The target is a J domain-containing protein from Alphaproteobacteria.

Target sequence: MQWTNKKGPLPSKLDEMRARTPREILGVADTASIVEIKTRYRELVKTYHPDSVDPFMRSYSEEALKIINDAYARLTRE

Starting antibody Fv, with its heavy chain (HC) and light chain (LC) each numbered sequentially: VH: QVQLVESGGGVAQPGRSLRLSCAASGFTFSDYEMHWVRQAPGKGLEWVAGIDEYSFIQYYTDSVKGRFTISRDNSRSTLYLDINSLRAEDTAVYYCARELLTETGVNFDLWGLGTLVTVSS VL: DIQVTQSPSSLSAFVGDRVTITCRASQGDRSSLNWYQQKPGRAPKLLISSASNRARGVPSRFTASGSGTHFTLTISSLQPEDFATYYCQQLINPLRWAFGGGTKVDIK

In silico complex, binder last:
């Protein structure tokens, strides 16, 4: 596999996030309870909310939230 | 003083639409995930829909997907349920409920008194 | 079809009886396993949270326990005010809740 990163540090962090499993994206153990998953999701949403970040981080935070929301939604299909 | 008050119920014909409202007071509404639970006459409780604090994710029981829309207006401390394409089986008392999430668990600690929706031809 | 099931669906008992209501949960998550009491014409009221914790003001005759997917609510000495319908509830995944079918407790 050839790893070429021509993006700045923030876009490559988003690519790394996208490559992870839903549980890895949320930062929860494979054995985490539903309550732990829900708690972690709420913490991440609060962290990346556009109102909670510096303006220059807003575009990154909006994309990170999309990844996080998708990961959380994918856990409901299990 | 902490309360939820539903409104907007009534009689409707099949295929029509109805909006339910739930007014919250005495607590910081935007801190809580909110839910609708319904109960058909003489039947049990059925969870219907939920929405997170920021309205990023809405979730529904399978029987109402595509017909019901849950939403909230945090500036007005109000939860909504838009019920479209009404069916006879949607006849129920509709409760709004507040989800309490703590370090040890999650439950519905606050309920409204309910609003009745009757679907009749 | 996601299920949380209760048994019995109804029971009749005398004041002073010990009654037990069973909830078979969809999974072993205790932290979202709750019990509610509902009297006719009233909204449900939280009775037990997190499988075993009595809500504020709930009398000590109400106890609840469970492990795996098997959970119970016990009323050690049934009182006249305990005649109601009881529901268990659980998160069946991070976004969806389910209620049991309910257990109606009637005076005999």
């Amino acid at each position: 596999m050839q790893w070429t990163n021509k993006k700045g540090p923030l876009p490559s962090k988003l690519d790394e996030m996208r490559a992870r499993t839903p549980r890895e994206i949320l930062g929860v153990a494979d054995t985490a309870s539903i309550v732990e998953i829900k708690t972690r999701y709420r913490e991440l949403v609060k962290t990346y909310h556009p109102d909670s970040v510096d303006p220059f981080m807003r575009s990154y935070s909006e994309e990170a939230l999309k990844i996080i929301n998708d990961a959380y939604a994918r856990l409901t299909r299990e | 003083q902490v309360q939820l008050v539903e409104s907007g119920g009534g009689v409707a014909q099949p295929g029509r639409s109805l909006r339910l409202s739930c007014a919250a007071s005495g607590f910081t509404f935007s801190d809580y995930e909110m839910h609708w639970v319904r109960q058909a006459p003489g039947k049990g409780l059925e969870w219907v829909a939920g929405i997170d604090e920021y309205s990023f994710i809405q979730y529904y029981t399978d029987s109402v997907k595509g017909r019901f829309t849950i939403s909230r207006d945090n500036s007005r401390s109000t939860l909504y349920l838009d019920i479209n394409s009404l069916r006879a089986e949607d006849t129920a008392v509709y409760y709004c409920a507040r989800e309490l999430l703590t370090e040890t668990g999650v439950n519905f600690d606050l309920w409204g008194l309910g609003t009745l929706v009757t679907v009749s031809s | 079809d996601i299920q949380v099931t209760q048994s019995p669906s109804s029971l009749s008992a005398f004041v002073g009886d010990r009654v037990t209501i069973t909830c078979r949960a969809s999974q072993g998550d205790r932290s979202s396993l709750n019990w509610y009491q509902q009297k006719p014409g009233r909204a449900p009221k939280l009775l037990i949270s997190s499988a075993s914790n009595r809500a504020r003001g709930v009398p000590s005759r109400f106890t609840a326990s469970g492990s795996g997917t098997h959970f119970t609510l016990t009323i050690s000495s049934l009182q006249p005010e305990d005649f109601a319908t009881y529901y268990c509830q659980q998160l069946i995944n991070p976004l969806r809740w389910a209620f049991g079918g309910g257990t109606k407790v009637d005076i005999k």

All structures and outcomes described here come from computation, and none reflects a measured affinity.

## Step 1: HC S55G, LC R30E and LC S32V

Together, HC S55G, LC R30E and LC S32V are predicted to improve binding. In CDR-L1, S32 only grazes target V35, whereas valine packs against target I34. Neither HC position 55 nor LC position 30 holds a steady contact before or after. Elsewhere, LC L95 gains target A73, LC S31 loses its packing on target V35, and LC P94 loses a backbone hydrogen bond to target Y72.

The nonpolar pairing of valine with isoleucine is a plausible cause, though no substitution is tested alone. All three enter the template, the best design so far, on which each step builds.

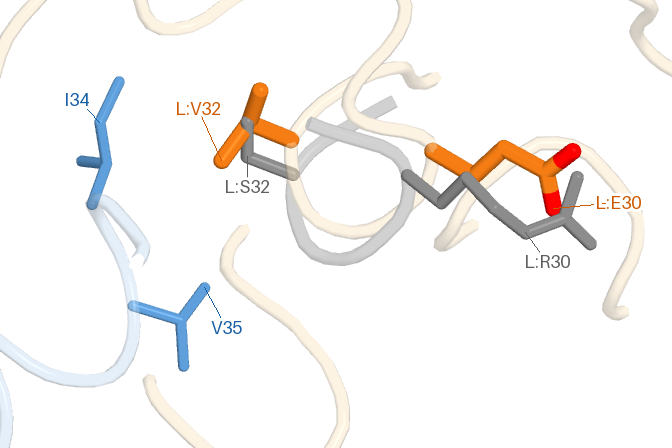
LC S32V and LC R30E are shown with target I34 and V35, with old side chains gray, new ones orange and target residues blue. Here and below, any dashes link polar atoms that lie close in one sampled model; a bond that most other predictions lack is treated as absent in the text.

## Step 2: HC F56S, LC L91F and LC N93D

The variant combining HC F56S, LC L91F and LC N93D is expected to be a weaker binder. In CDR-H2, F56 covers target V45, H49 and L65, while serine merely brushes target Y41 and N69. In CDR-L3, F91 keeps leucine's partners, target I34 and K38, and D93 stays against target T76 but loses the hydrogen bond to its backbone. Neighboring LC P94 gives up its backbone hydrogen bond to target K38 and its packing on Y72.

Lost aromatic packing and lost hydrogen bonds may both contribute. None of the substitutions is kept.

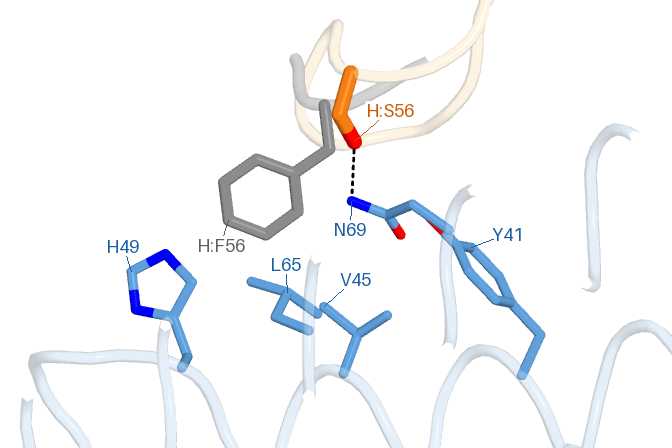
HC F56S is shown with target Y41, V45, H49, L65 and N69.

## Step 3: HC D52T

HC D52T brings a predicted gain. The CDR-H2 aspartate hardly reaches target Y41, but threonine rests against it. HC F56 also picks up target N69, although packing lapses between HC E53 and target R42, LC P94 and target I34, and LC L95 and target A73.

A neutral side chain bearing a methyl group probably suits the tyrosine better than a carboxylate, which is costly to withdraw from water. The substitution joins the template.

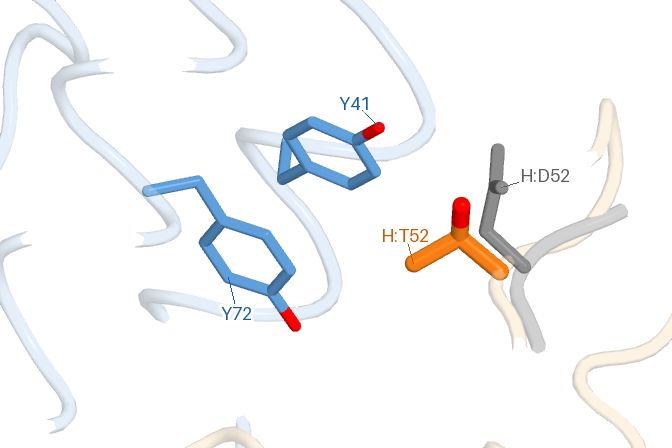
HC D52T is shown with target Y41 and Y72.

## Step 4: LC L95I

LC L95I leaves predicted binding about the same. This CDR-L3 leucine lies against target Y72 and T76; isoleucine, branching nearer the backbone, only skims T76. New packing of LC P94 on that threonine may compensate. The template keeps leucine.

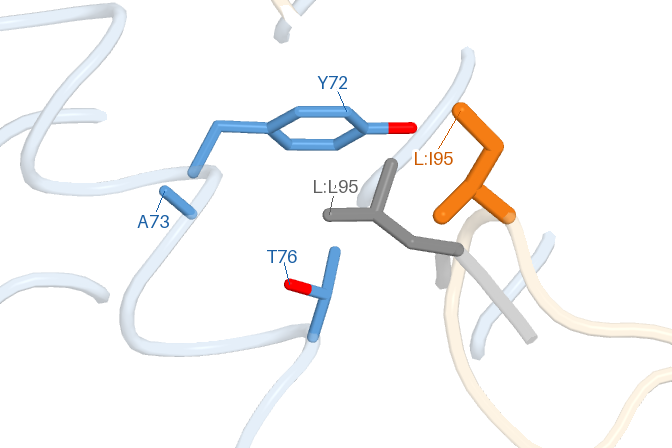
LC L95I is shown with target Y72, A73 and T76.

## Step 5: HC I57V

Little change in affinity is expected from HC I57V. In CDR-H2, isoleucine meets target Y41, N69 and Y72, whereas the shorter valine meets N69 and A73. HC T52 now reaches target Y72, perhaps filling in for the missing carbon. Isoleucine stays.

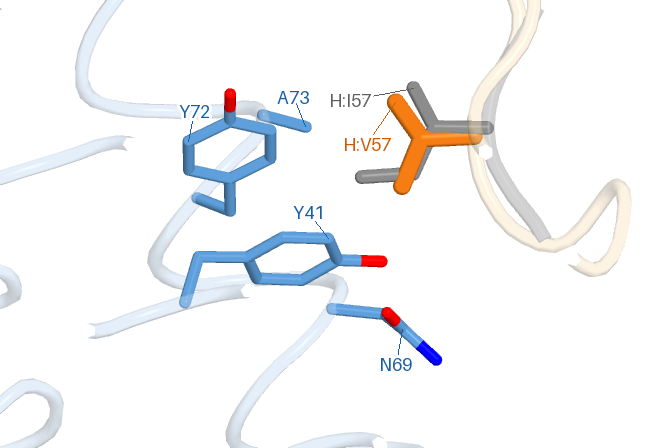
HC I57V appears with target Y41, N69, Y72 and A73.

## Step 6: HC F56N, HC I57G and HC E103L

HC F56N, I57G and E103L are together predicted to impair binding severely. Asparagine hydrogen-bonds to target Y41 and N69 but abandons V45, H49 and L65. Glycine, having no side chain, forfeits isoleucine's packing on target Y41, N69 and Y72. Position 103, in CDR-H3, only grazes target V35 in either form.

The new polar bonds apparently cannot replace the hydrophobic surface removed from CDR-H2, although the share of each substitution is unknown. The template is unchanged.

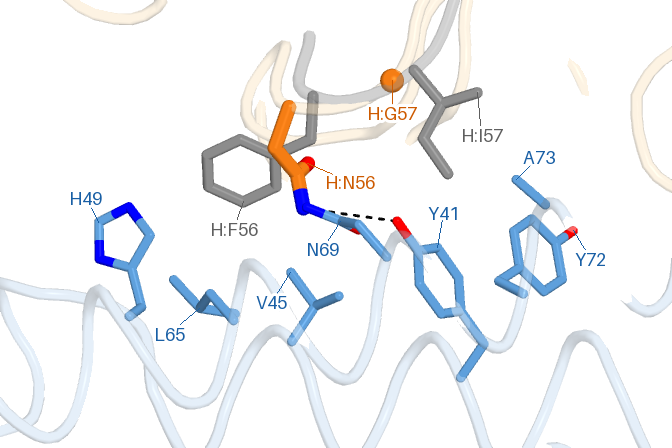
HC F56N and HC I57G are shown with target Y41, V45, H49, L65, N69 and Y72.

## Step 7: LC P94F

With LC P94F, expected affinity holds roughly level. Proline sits against target I37, Y72 and L75, and its backbone hydrogen-bonds to target K38. Phenylalanine extends the packing to target I34 and T76 but loses that bond. LC N93 also loses its bond to target T76, and LC L91 its packing on target K38. Gains and losses seem to cancel, and proline is retained.

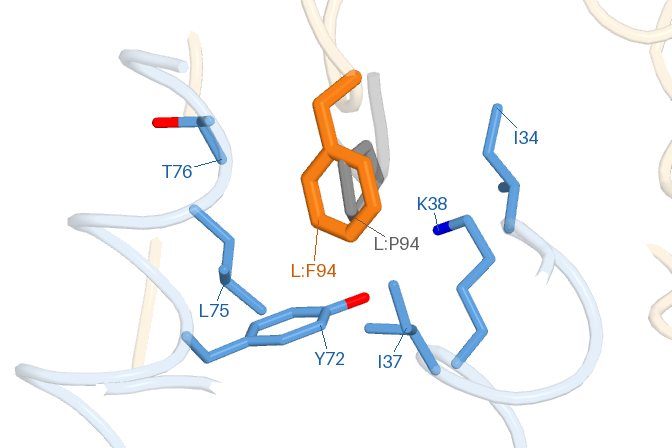
LC P94F is drawn with target I34, I37, K38, Y72, L75 and T76.

## Step 8: HC Y54N

HC Y54N is expected to reduce affinity. The CDR-H2 tyrosine lies on target V45 and H49, while asparagine instead hydrogen-bonds to target Y41. HC F56 slips off target V45 too, and LC V32 and L95 lose target I34 and Y72, respectively. HC Y59 and LC P94 gain target T76.

As in step 6, a hydrogen bond appears to be a poor exchange for aromatic cover of this patch. Tyrosine remains.

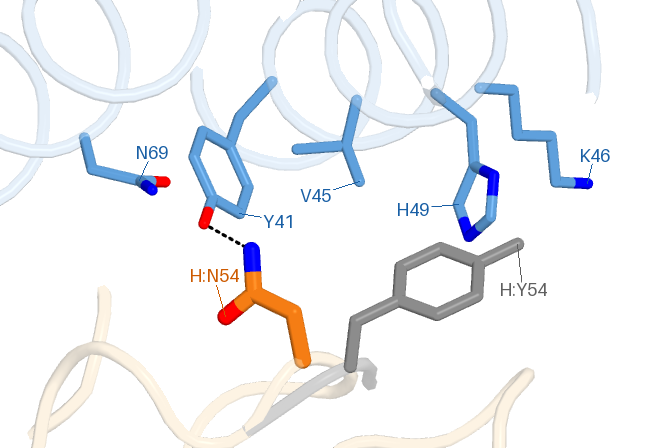
HC Y54N is shown with target Y41, V45, K46, H49 and N69.

## Step 9: HC D31Q

HC D31Q is predicted to be about neutral. The CDR-H1 aspartate forms a salt bridge with target K46; glutamine gives this up and only brushes target R42, while LC P94 gains target T76. The bridge may be worth little, as is common for ion pairs competing with water. The substitution is not carried forward.

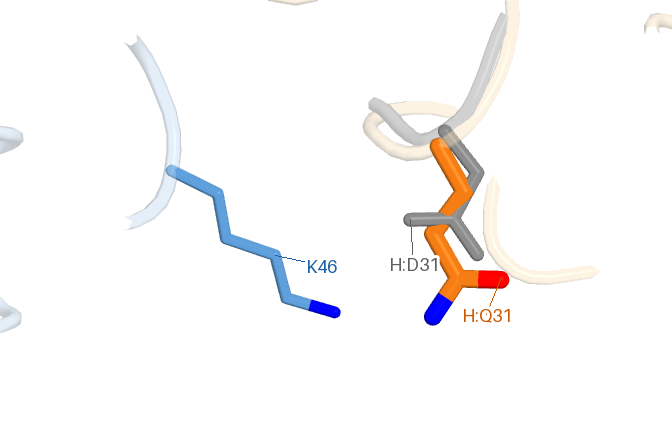
HC D31Q is shown with target K46.

## Step 10: HC L101W

A predicted loss follows HC L101W. Leucine in CDR-H3 packs along target K38 and R42, and tryptophan adds T39. LC P94 gains target I34 and T76, but HC T52 loses its packing on target Y41, as does LC V32 on target I34.

Both lost contacts arose in favorable steps, suggesting that the bulky indole disturbs a useful fit elsewhere. The template keeps leucine.

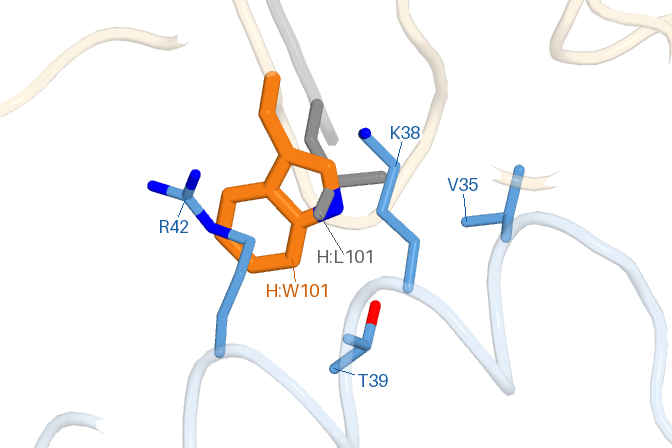
HC L101W appears with target V35, K38, T39 and R42.

## Step 11: LC S31D

LC S31D makes no appreciable difference to predicted binding. The CDR-L1 serine makes only glancing contact with target V35, and aspartate finds no lasting partner, so there seems little to lose. It is not adopted.

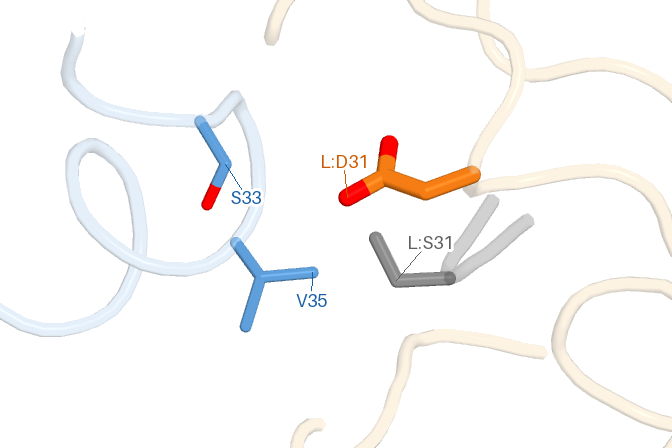
LC S31D is shown with target S33 and V35.

## Step 12: LC S31Q

The LC S31Q variant is expected to bind about as well as the template. Longer than serine, glutamine hydrogen-bonds to target S33 and packs against V35. These added contacts do not explain the flat result, but both substitutions point to a tolerant position. Serine stays.

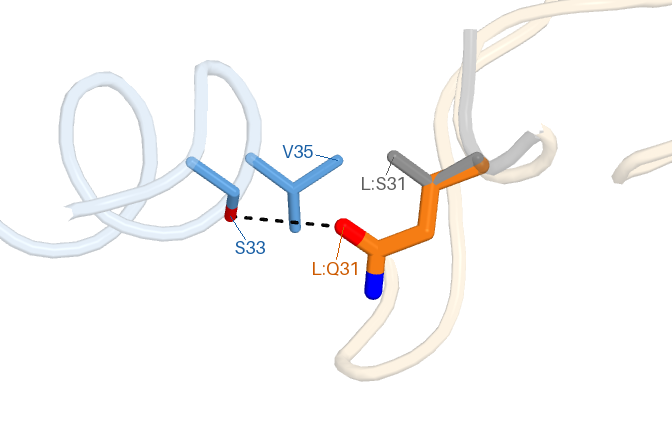
LC S31Q is shown with target S33 and V35.

## Step 13: HC E33R

HC E33R is expected to reduce affinity sharply. The CDR-H1 glutamate forms a salt bridge with target K38. The arginine variant cannot be placed reliably on the target, so its contacts are unknown. Reversing the charge probably replaces attraction with repulsion, and the longer side chain may add crowding. Glutamate is retained.

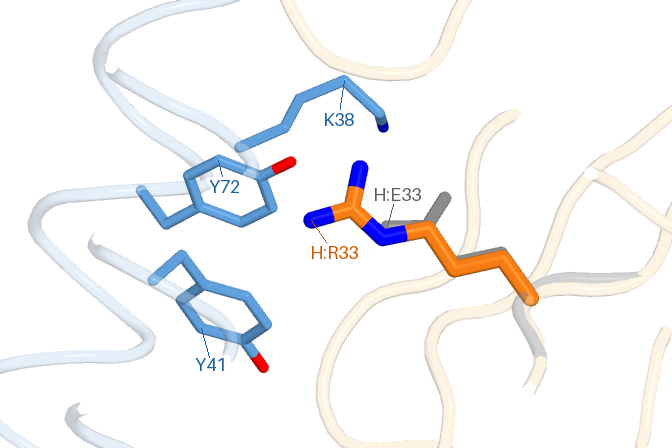
HC E33R, laid onto the template's pose, is shown with target K38, Y41 and Y72.

## Step 14: LC D29Y

Predicted binding is essentially unaltered by LC D29Y. The CDR-L1 aspartate lightly touches target S33 and I34, and tyrosine makes no stable contact. LC E30 gains packing on target S33 while LC V32 loses I34, possibly an even trade. The template keeps aspartate.

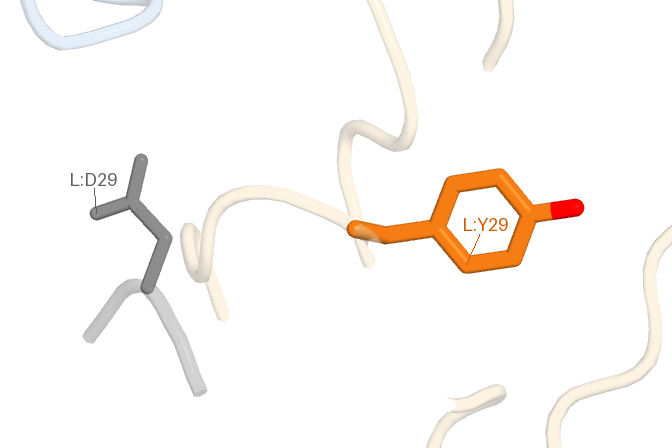
LC D29Y is shown with the old binder laid onto the new pose and no target residue near enough to draw.

## Step 15: LC P94V

LC P94V yields neither a predicted gain nor a loss. Valine gives up target I37 but preserves the packing on Y72 and L75 and the backbone hydrogen bond to K38. Taken with step 7, this suggests that several nonpolar shapes serve here. Proline stays.

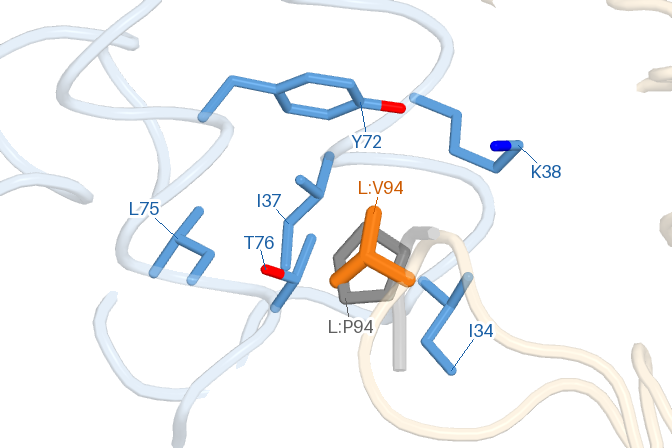
LC P94V is drawn with target I34, I37, K38, Y72, L75 and T76.

## The resulting design

The best design is the template from step 3, carrying HC D52T, HC S55G, LC R30E and LC S32V. It is expected to be a much stronger binder than the starting Fv, although confidence in its modelled interface is only moderate.

Final sequence: VH: QVQLVESGGGVAQPGRSLRLSCAASGFTFSDYEMHWVRQAPGKGLEWVAGITEYGFIQYYTDSVKGRFTISRDNSRSTLYLDINSLRAEDTAVYYCARELLTETGVNFDLWGLGTLVTVSS VL: DIQVTQSPSSLSAFVGDRVTITCRASQGDESVLNWYQQKPGRAPKLLISSASNRARGVPSRFTASGSGTHFTLTISSLQPEDFATYYCQQLINPLRWAFGGGTKVDIK

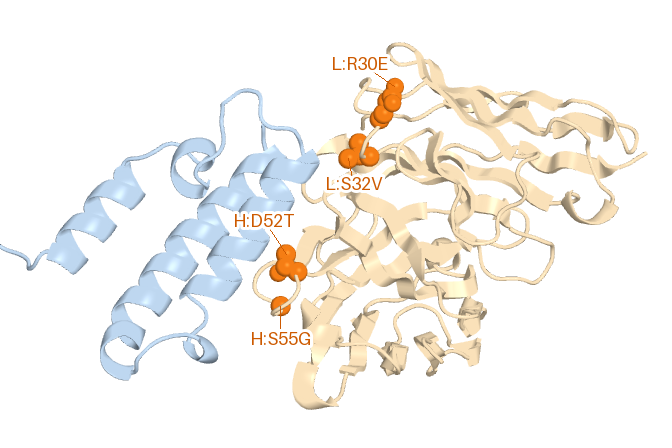
The final complex shows the target in pale blue, the binder in pale orange and the side chains that differ from the start as orange spheres.

## What the target favors

The predictions favor a broad packing surface on CDR-H2: aromatic rings at HC 54 and 56 over target V45 and H49, threonine rather than aspartate at HC 52 against target Y41, and isoleucine or valine at HC 57. The harm of stripping HC 56 and 57 is inferred only from combined substitutions.

They also favor acidic residues facing target K38 and R42. HC E33 has the direct evidence, while HC E53 and E99 form salt bridges that remain untested. Alongside them, leucine suits HC 101 better than tryptophan.

On the light chain, the favored design sets nonpolar side chains at LC 32 and 91 against target I34, and at LC 94 and 95 around target Y72, L75 and T76. LC 29, 31, 94 and 95 and HC 31 tolerate the substitutions tried, without predicted benefit.

The changes to avoid, by these predictions, are a positive charge at HC 33, excess bulk at HC 101, and small polar replacements for the CDR-H2 aromatics, even those that add hydrogen bonds.